Side-chain changes in a minibinder against the TonB C-terminal region

Our target was the C-terminal region of a TonB protein from Chitinophaga.

Target sequence: MWIMESRNLAYPLTMKSLLTACLLLLGIQMGAFCQSGCATYYNFTEVPPKYPGEEMGIMKHAQDKILPLVSAFYKNVDLDPGNWITSLWATLYINKRGTVVDVDIPDDRVRGSLRQHLCDEFLKMKGWKPARQDSQPVCATYPYTIRCIRWQD

Starting binder sequence: MSADDRVIYIFEKQVPPRASRRELRRIIRRGVRRLERDGFEVVSVKVLRPDDNRKYLAFVVRR

In silico complex, binder last:
Amino acid sequence: MWIMESRNLAYPLTMKSLLTACLLLLGIQMGAFCQSGCATYYNFTEVPPKYPGEEMGIMKHAQDKILPLVSAFYKNVDLDPGNWITSLWATLYINKRGTVVDVDIPDDRVRGSLRQHLCDEFLKMKGWKPARQDSQPVCATYPYTIRCIRWQD
Amino acid sequence: MSADDRVIYIFEKQVPPRASRRELRRIIRRGVRRLERDGFEVVSVKVLRPDDNRKYLAFVVRR
């Protein structure tokens, strides 16, 4: 937001004009914040966020977009077999419009370009239906978790 | 909706890095049947190559 914060002390301004401009800016900022941002995110809702195709759609996204990046992560780290990532934990922050606006991946092995590419794939997801609470769309988190189980014969 | 319903389960099986397509299909078929006996539905199988010397099958499953 551009705020003049017109602290130009030499300004020959009318006090009413400055006060009116400040109130409008505050109102615009508050309105934009309420409309475009989320004050709180629900971790659990009556109706969770839903992706197109629901579980199957999430699985397809994981296999097509996320697993290839995780595989590339192994290539870029000198890994013994014991250094496989056994789980990827991501929290998607989904607003009232169904837009993924933020992603949190707490695993500190996920960093640099790998982290950026993973976050970009999550932020690109389209078609989410927002969560609902008391029949109203709300901002909510979605736990995107891939658990890898090493299969022994 | 439980937390388990949101977890994507993937069974990873290391395979010979030079396995033929025919051999991979056999391994995949056997793996799918075993996972289904264990109560999983296999949604897809992806081939992953972390490097030139390692190849894995990723069985994406529904629990």

Every structure and binding effect that follows was computed, and none was measured.

1. Swapped into the starting binder, our first baseline, the changes I8L, K13R and V60M impaired predicted binding. In the binder's first strand, I8 had rested against target I58, Y144 and I146, while K13 had lain against target W151 and formed a salt bridge with D153. Binder V60, in the third strand, had only grazed the target. The mutant could not be placed reliably on the target, so we could not tell which change did the harm.

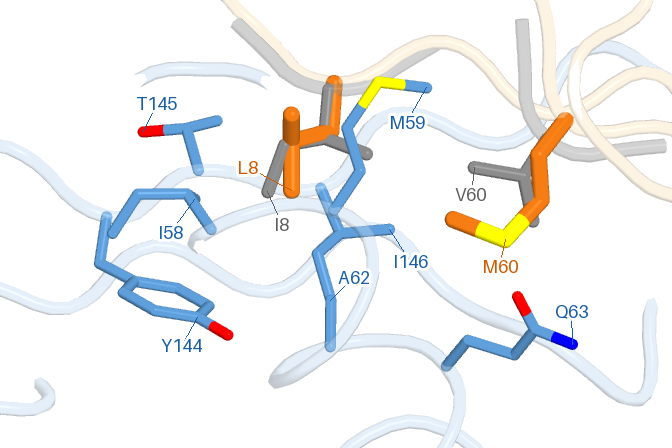
Binder changes I8L and V60M near target I58, M59, Q63, Y144 and I146, with old side chains gray, new ones orange and target residues blue. Only one of the repeated predictions is pictured each time, with dashes for its possible hydrogen bonds; some don't hold up in repeat predictions, and the text doesn't count them.

2. The binder carrying G31I underperformed the baseline in modelled binding. This glycine, in the binder's first helix, had just brushed target W151. A branched side chain may have crowded the tryptophan or the binder's own fold, but no dependable complex emerged to show which.

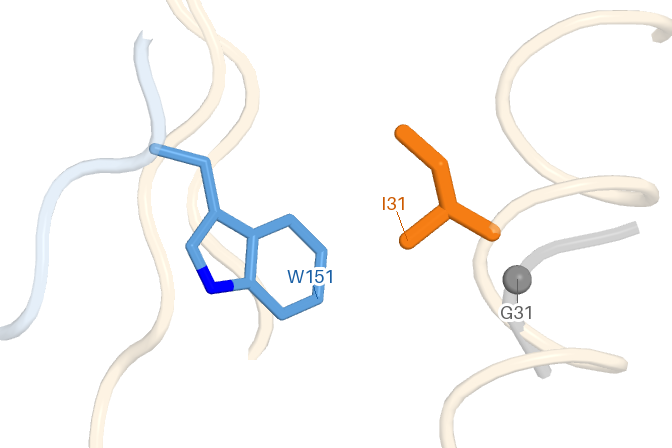
Binder change G31I beside target W151.

3. Next came R6Y, whose computed standing was about level with the baseline. In a binder loop, the arginine had leaned on target P143. The tyrosine kept that contact and added target Y142, but the extra contact brought no clear benefit, and R6 stayed.

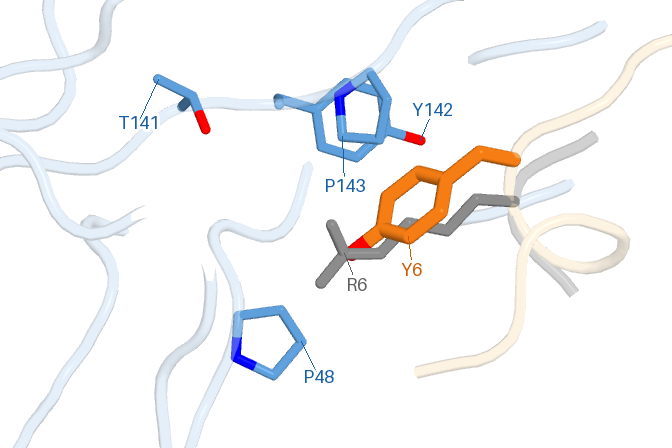
Binder change R6Y with target T141, Y142 and P143.

4. Grafting F11S onto the baseline loosened its predicted grip. F11, in the binder's first strand, had covered target I149 and W151, and the mutant had no convincing bound position. A small, polar serine was probably a poor substitute for a ring against those hydrophobic side chains.

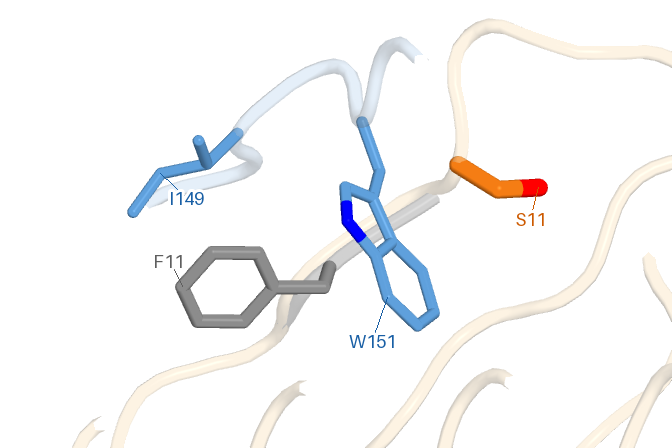
Binder change F11S, laid onto the baseline's pose, near target I149 and W151.

5. For E12R, R54W and R62E together, the predicted consequence for complex formation was a large loss. Binder E12, in the first strand, had touched target C148 and made backbone hydrogen bonds with I149 and W151. In the binder's third strand, R54 had skimmed target L79 and W84, and R62 had formed a salt bridge with target E55. R62E would have turned that attraction into repulsion, a plausible cause, though with three changes and no trustworthy complex it remained a guess.

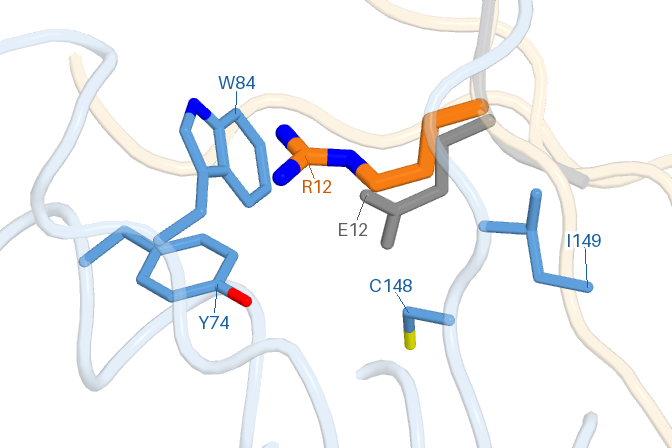
Binder change E12R, superimposed on the baseline's pose, near target Y74, W84, C148 and I149.

6. Introduced into the baseline, K13E, R34V and R54K severely impaired computed binding. Binder K13 and the helix residue R34 had both lain against target W151 and paired with the negative charge of target D153. The mutant, whose placement was uncertain, had reversed one positive charge and removed the other. That seemed a likelier cause than the conservative R54K at the fringe of the interface.

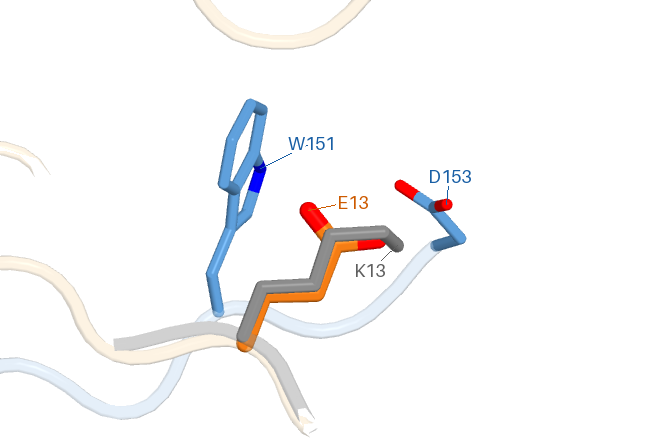
Binder change K13E, laid onto the baseline's pose, beside target W151 and D153.

7. The mutant carrying V7L, E12S and K13R fell short of the baseline in predicted binding. Binder V7, in the loop before the first strand, had sat against target T145, while E12 and K13 had met the target between C148 and D153. The new contacts could not be established. K13R had now appeared in two losing mutants, but never alone, so its guilt was unproven.

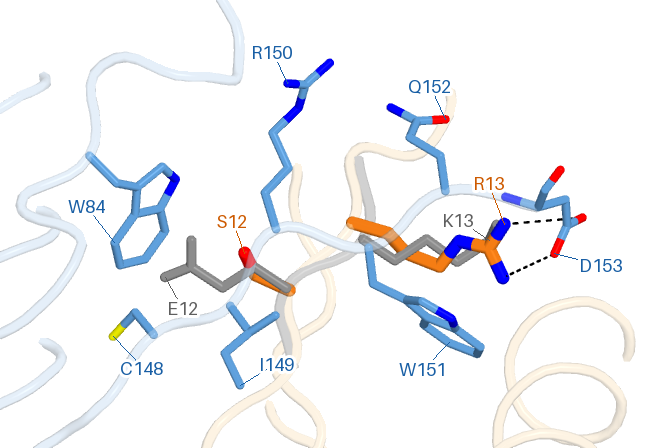
Binder changes E12S and K13R near target W84, C148, W151 and D153.

8. With P50F, the binder's modelled standing roughly matched the baseline. The proline, in its second strand, had contacted target Y74 and W84. The phenylalanine met target S71 and K75 instead, and binder E12 gained a salt bridge to that lysine. It looked like an even trade, and the change was not kept.

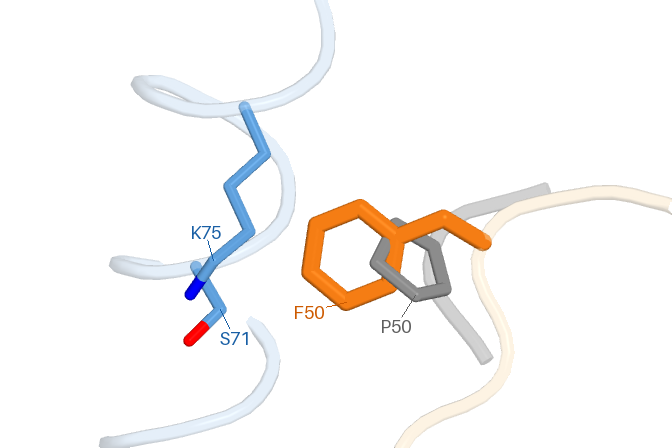
Binder change P50F near target S71 and K75, with the old binder laid onto the new pose.

9. Grafting on A58L, F59K and V61A greatly loosened the predicted grip. All three lay in the binder's third strand, where F59 had pressed against target W151, and A58 and V61 had lightly touched target L67 and M59, respectively. Replacing a ring beside the tryptophan with a charge may have been costly, though there was no reliable complex in which to check this.

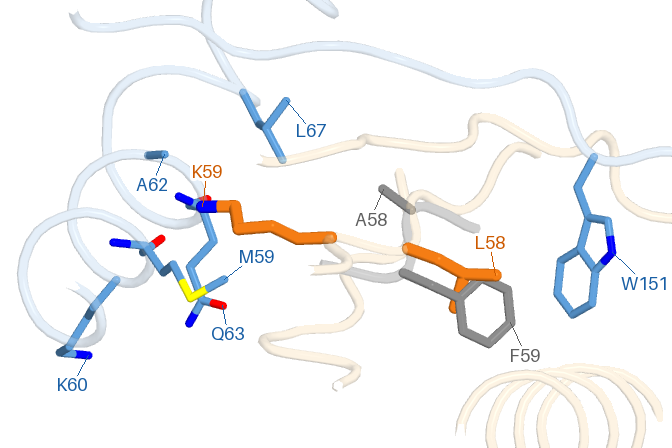
Binder changes F59K and A58L, placed on the baseline's pose, with target M59, Q63, L67 and W151.

10. For I8F alone, the computed effect on complex formation was a large loss. Binder I8 had nestled among target I58, Y144 and I146 while its backbone hydrogen-bonded to target T145 and R147. The mutant found no well-defined position. Taken with the earlier mutant containing I8L, this suggested that shape mattered here as well as hydrophobicity, and that the ring was too bulky.

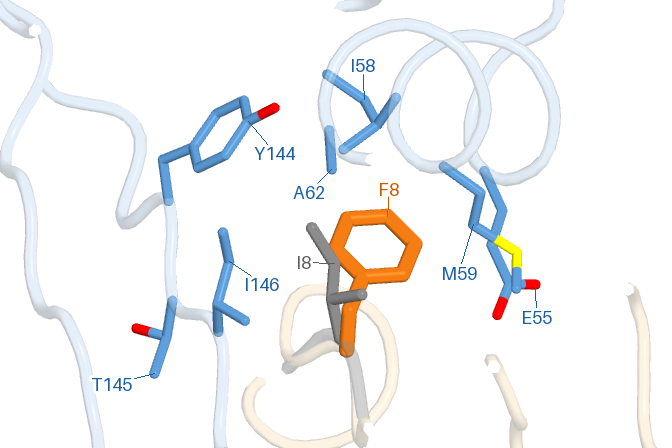
Binder change I8F among target I58, M59, Y144 and I146.

11. Swapped into the baseline, V7T boosted predicted binding. In the binder's loop, valine had contacted target T145, whereas threonine contacted both T145 and R147. Threonine has nearly the same shape with a hydroxyl in place of a methyl, which perhaps suited these polar neighbors better. This mutant became the baseline.

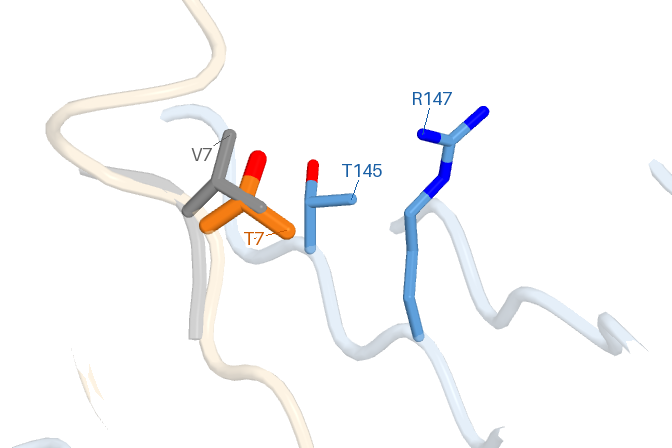
Binder change V7T beside target T145 and R147.

12. The binder carrying R18D, K46H and P50L fell far below the new baseline in modelled binding. In its second strand, K46 had lain along target Q63 and formed a salt bridge with D64, while P50 had scarcely reached target K75. Binder R18, in a loop, had no consistent partner on the target. A shorter, mostly neutral histidine would probably have lost the salt bridge, but the mutant's placement was too uncertain to assign blame.

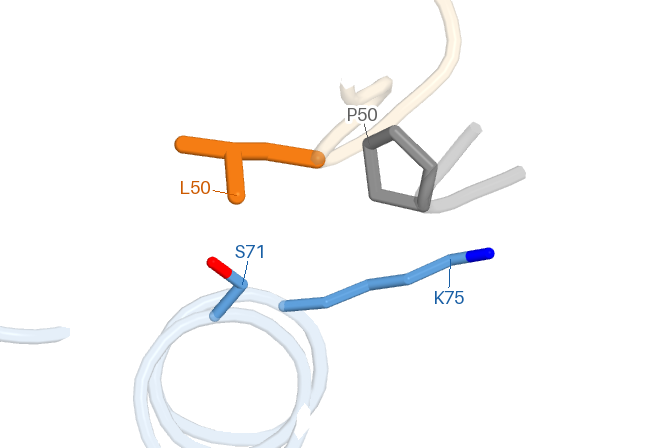
Binder change P50L near target S71 and K75.

13. Then came E12F, P50L and V61S, whose predicted standing was far above the baseline. Binder F12 kept the backbone hydrogen bonds to target I149 and W151 and set its ring among target L67, Y74, W84 and C148. Binder L50 settled against target Y74 and K75, while S61, like the valine, only grazed target M59. Elsewhere, binder K46 reached target L67, binder L48 reached target S71, and binder R54 hydrogen-bonded to the backbone of target V77, although binder R62 lost its packing against target E55. Filling a hydrophobic hollow with phenylalanine was the most appealing explanation, but no mutant isolated it. All three changes were carried forward.

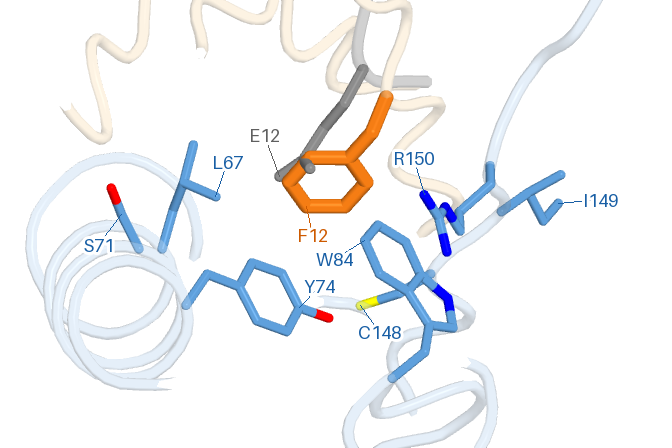
Binder change E12F among target L67, Y74, W84 and C148.

14. Grafting F11S onto this baseline weakened its computed grip. This time we could follow the contacts: the serine hardly reached target I149 and W151, which the ring had covered. Binder R34 gained a salt bridge to target D153, and binder L48 a contact with target L67, but these did not make up the difference. The predictions had now preferred F11 in two backgrounds, and it stayed.

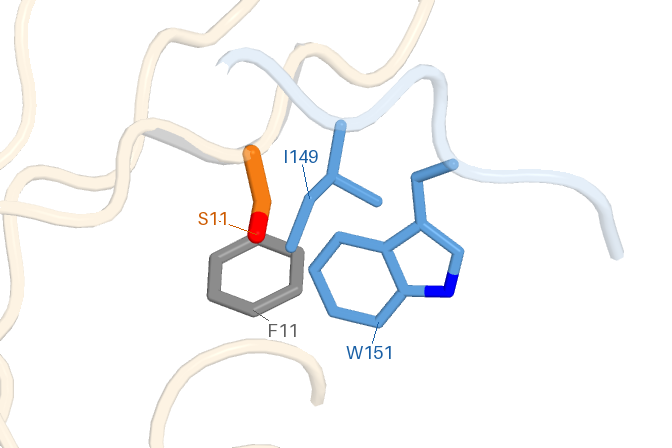
Binder change F11S beside target I149 and W151.

15. For R49K, L50E and R54L, the modelled consequence for complex formation was a loss. In the binder's second strand, K49 gave up a faint contact with target K75, and E50 kept K75 but lost target Y74. Binder R54 had hydrogen-bonded to the backbone of target Y74 and V77, which a leucine side chain cannot do. Binder K46 and Y56 also let go of target Q63 and L79, respectively. The missing hydrogen bonds and the reduced packing may both have contributed.

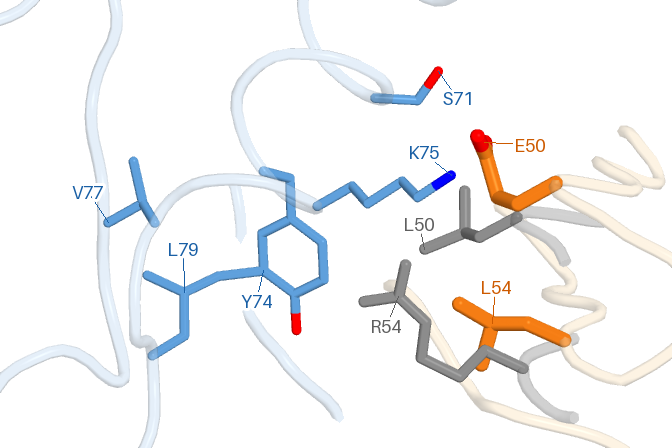
Binder changes L50E and R54L near target Y74, K75, V77 and L79.

16. Put into the baseline, R6Q, F11Y and F59L impaired predicted binding. Binder Q6 kept target P143 but lost Y142, which the arginine had reached in this baseline. Binder Y11 still met target I149 and W151, binder L59 still met that tryptophan, and binder R62 regained packing against target E55. Such modest shifts did not clearly explain the loss.

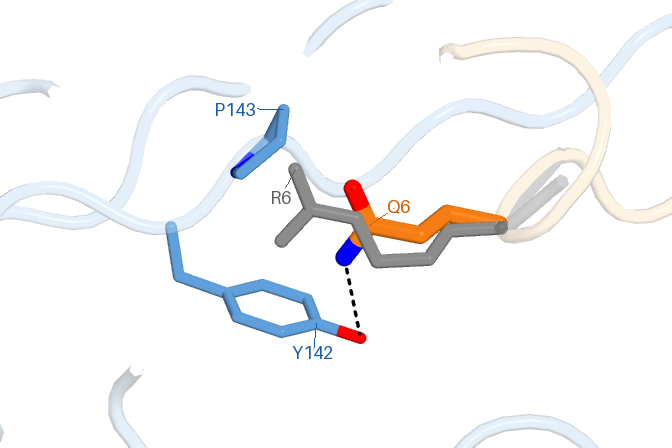
Binder change R6Q beside target Y142 and P143.

17. The binder carrying L35N, F59Y and V60L about matched the baseline in computed binding. In its helix, N35 largely withdrew from target W151, while in its third strand Y59 stayed on that tryptophan and L60 stayed on target Q63. Binder K13 traded its salt bridge with target D153 for a hydrogen bond to that residue's backbone, and binder R34 took up a bridge to it. Binder I8 gained target Y144, and binder R62 lost target M59. Gains and losses may have cancelled, and the baseline was retained.

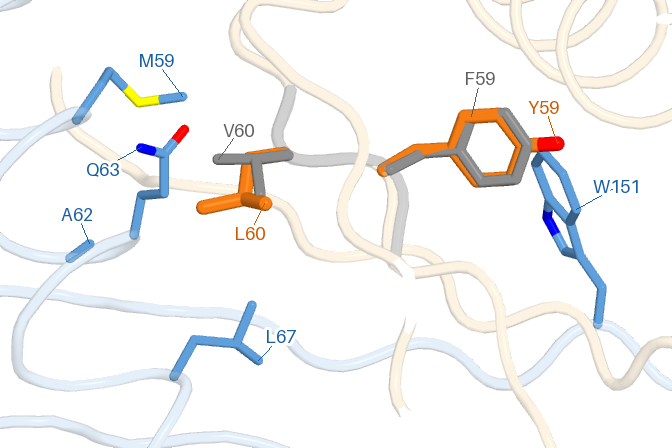
Binder changes V60L and F59Y with target M59, Q63, L67 and W151.

The best design overall was therefore mutant 13, which carried V7T, E12F, P50L and V61S and was predicted to bind far better than the start.

Final binder sequence: MSADDRTIYIFFKQVPPRASRRELRRIIRRGVRRLERDGFEVVSVKVLRLDDNRKYLAFVSRR

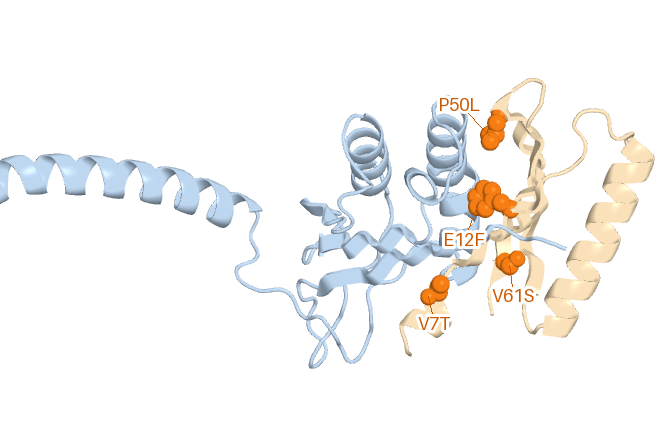
The whole final complex, with the target pale blue, the binder pale orange and side chains that differ from the start as orange spheres.

So what did this target want? The predictions favored a binder strand that paired its backbone, through positions 8, 10 and 12, with the target from T145 to W151. Along that strand they favored isoleucine at 8 and phenylalanine at 11, with threonine just before it at 7, each supported by a single change. Binder I10 lay against target L67 and I146 but was never varied. Phenylalanine at 12, among target L67, Y74 and W84, and leucine at 50, against target Y74 and K75, belonged to the largest gain, though they arrived together and alongside V61S.

More tentatively, since the evidence came from combined changes, the predictions favored an aromatic ring at binder 59 against target W151, and arginine at binder 54 to reach the target's backbone. They also leaned toward positive charges facing the target's acids: binder 13 and 34 near D153, 46 near D64, and 62 near E55. What they argued against in the binder was a bulky ring at 8, a small polar residue at 11, a large branched side chain in place of G31, and combinations that removed or reversed those positive charges.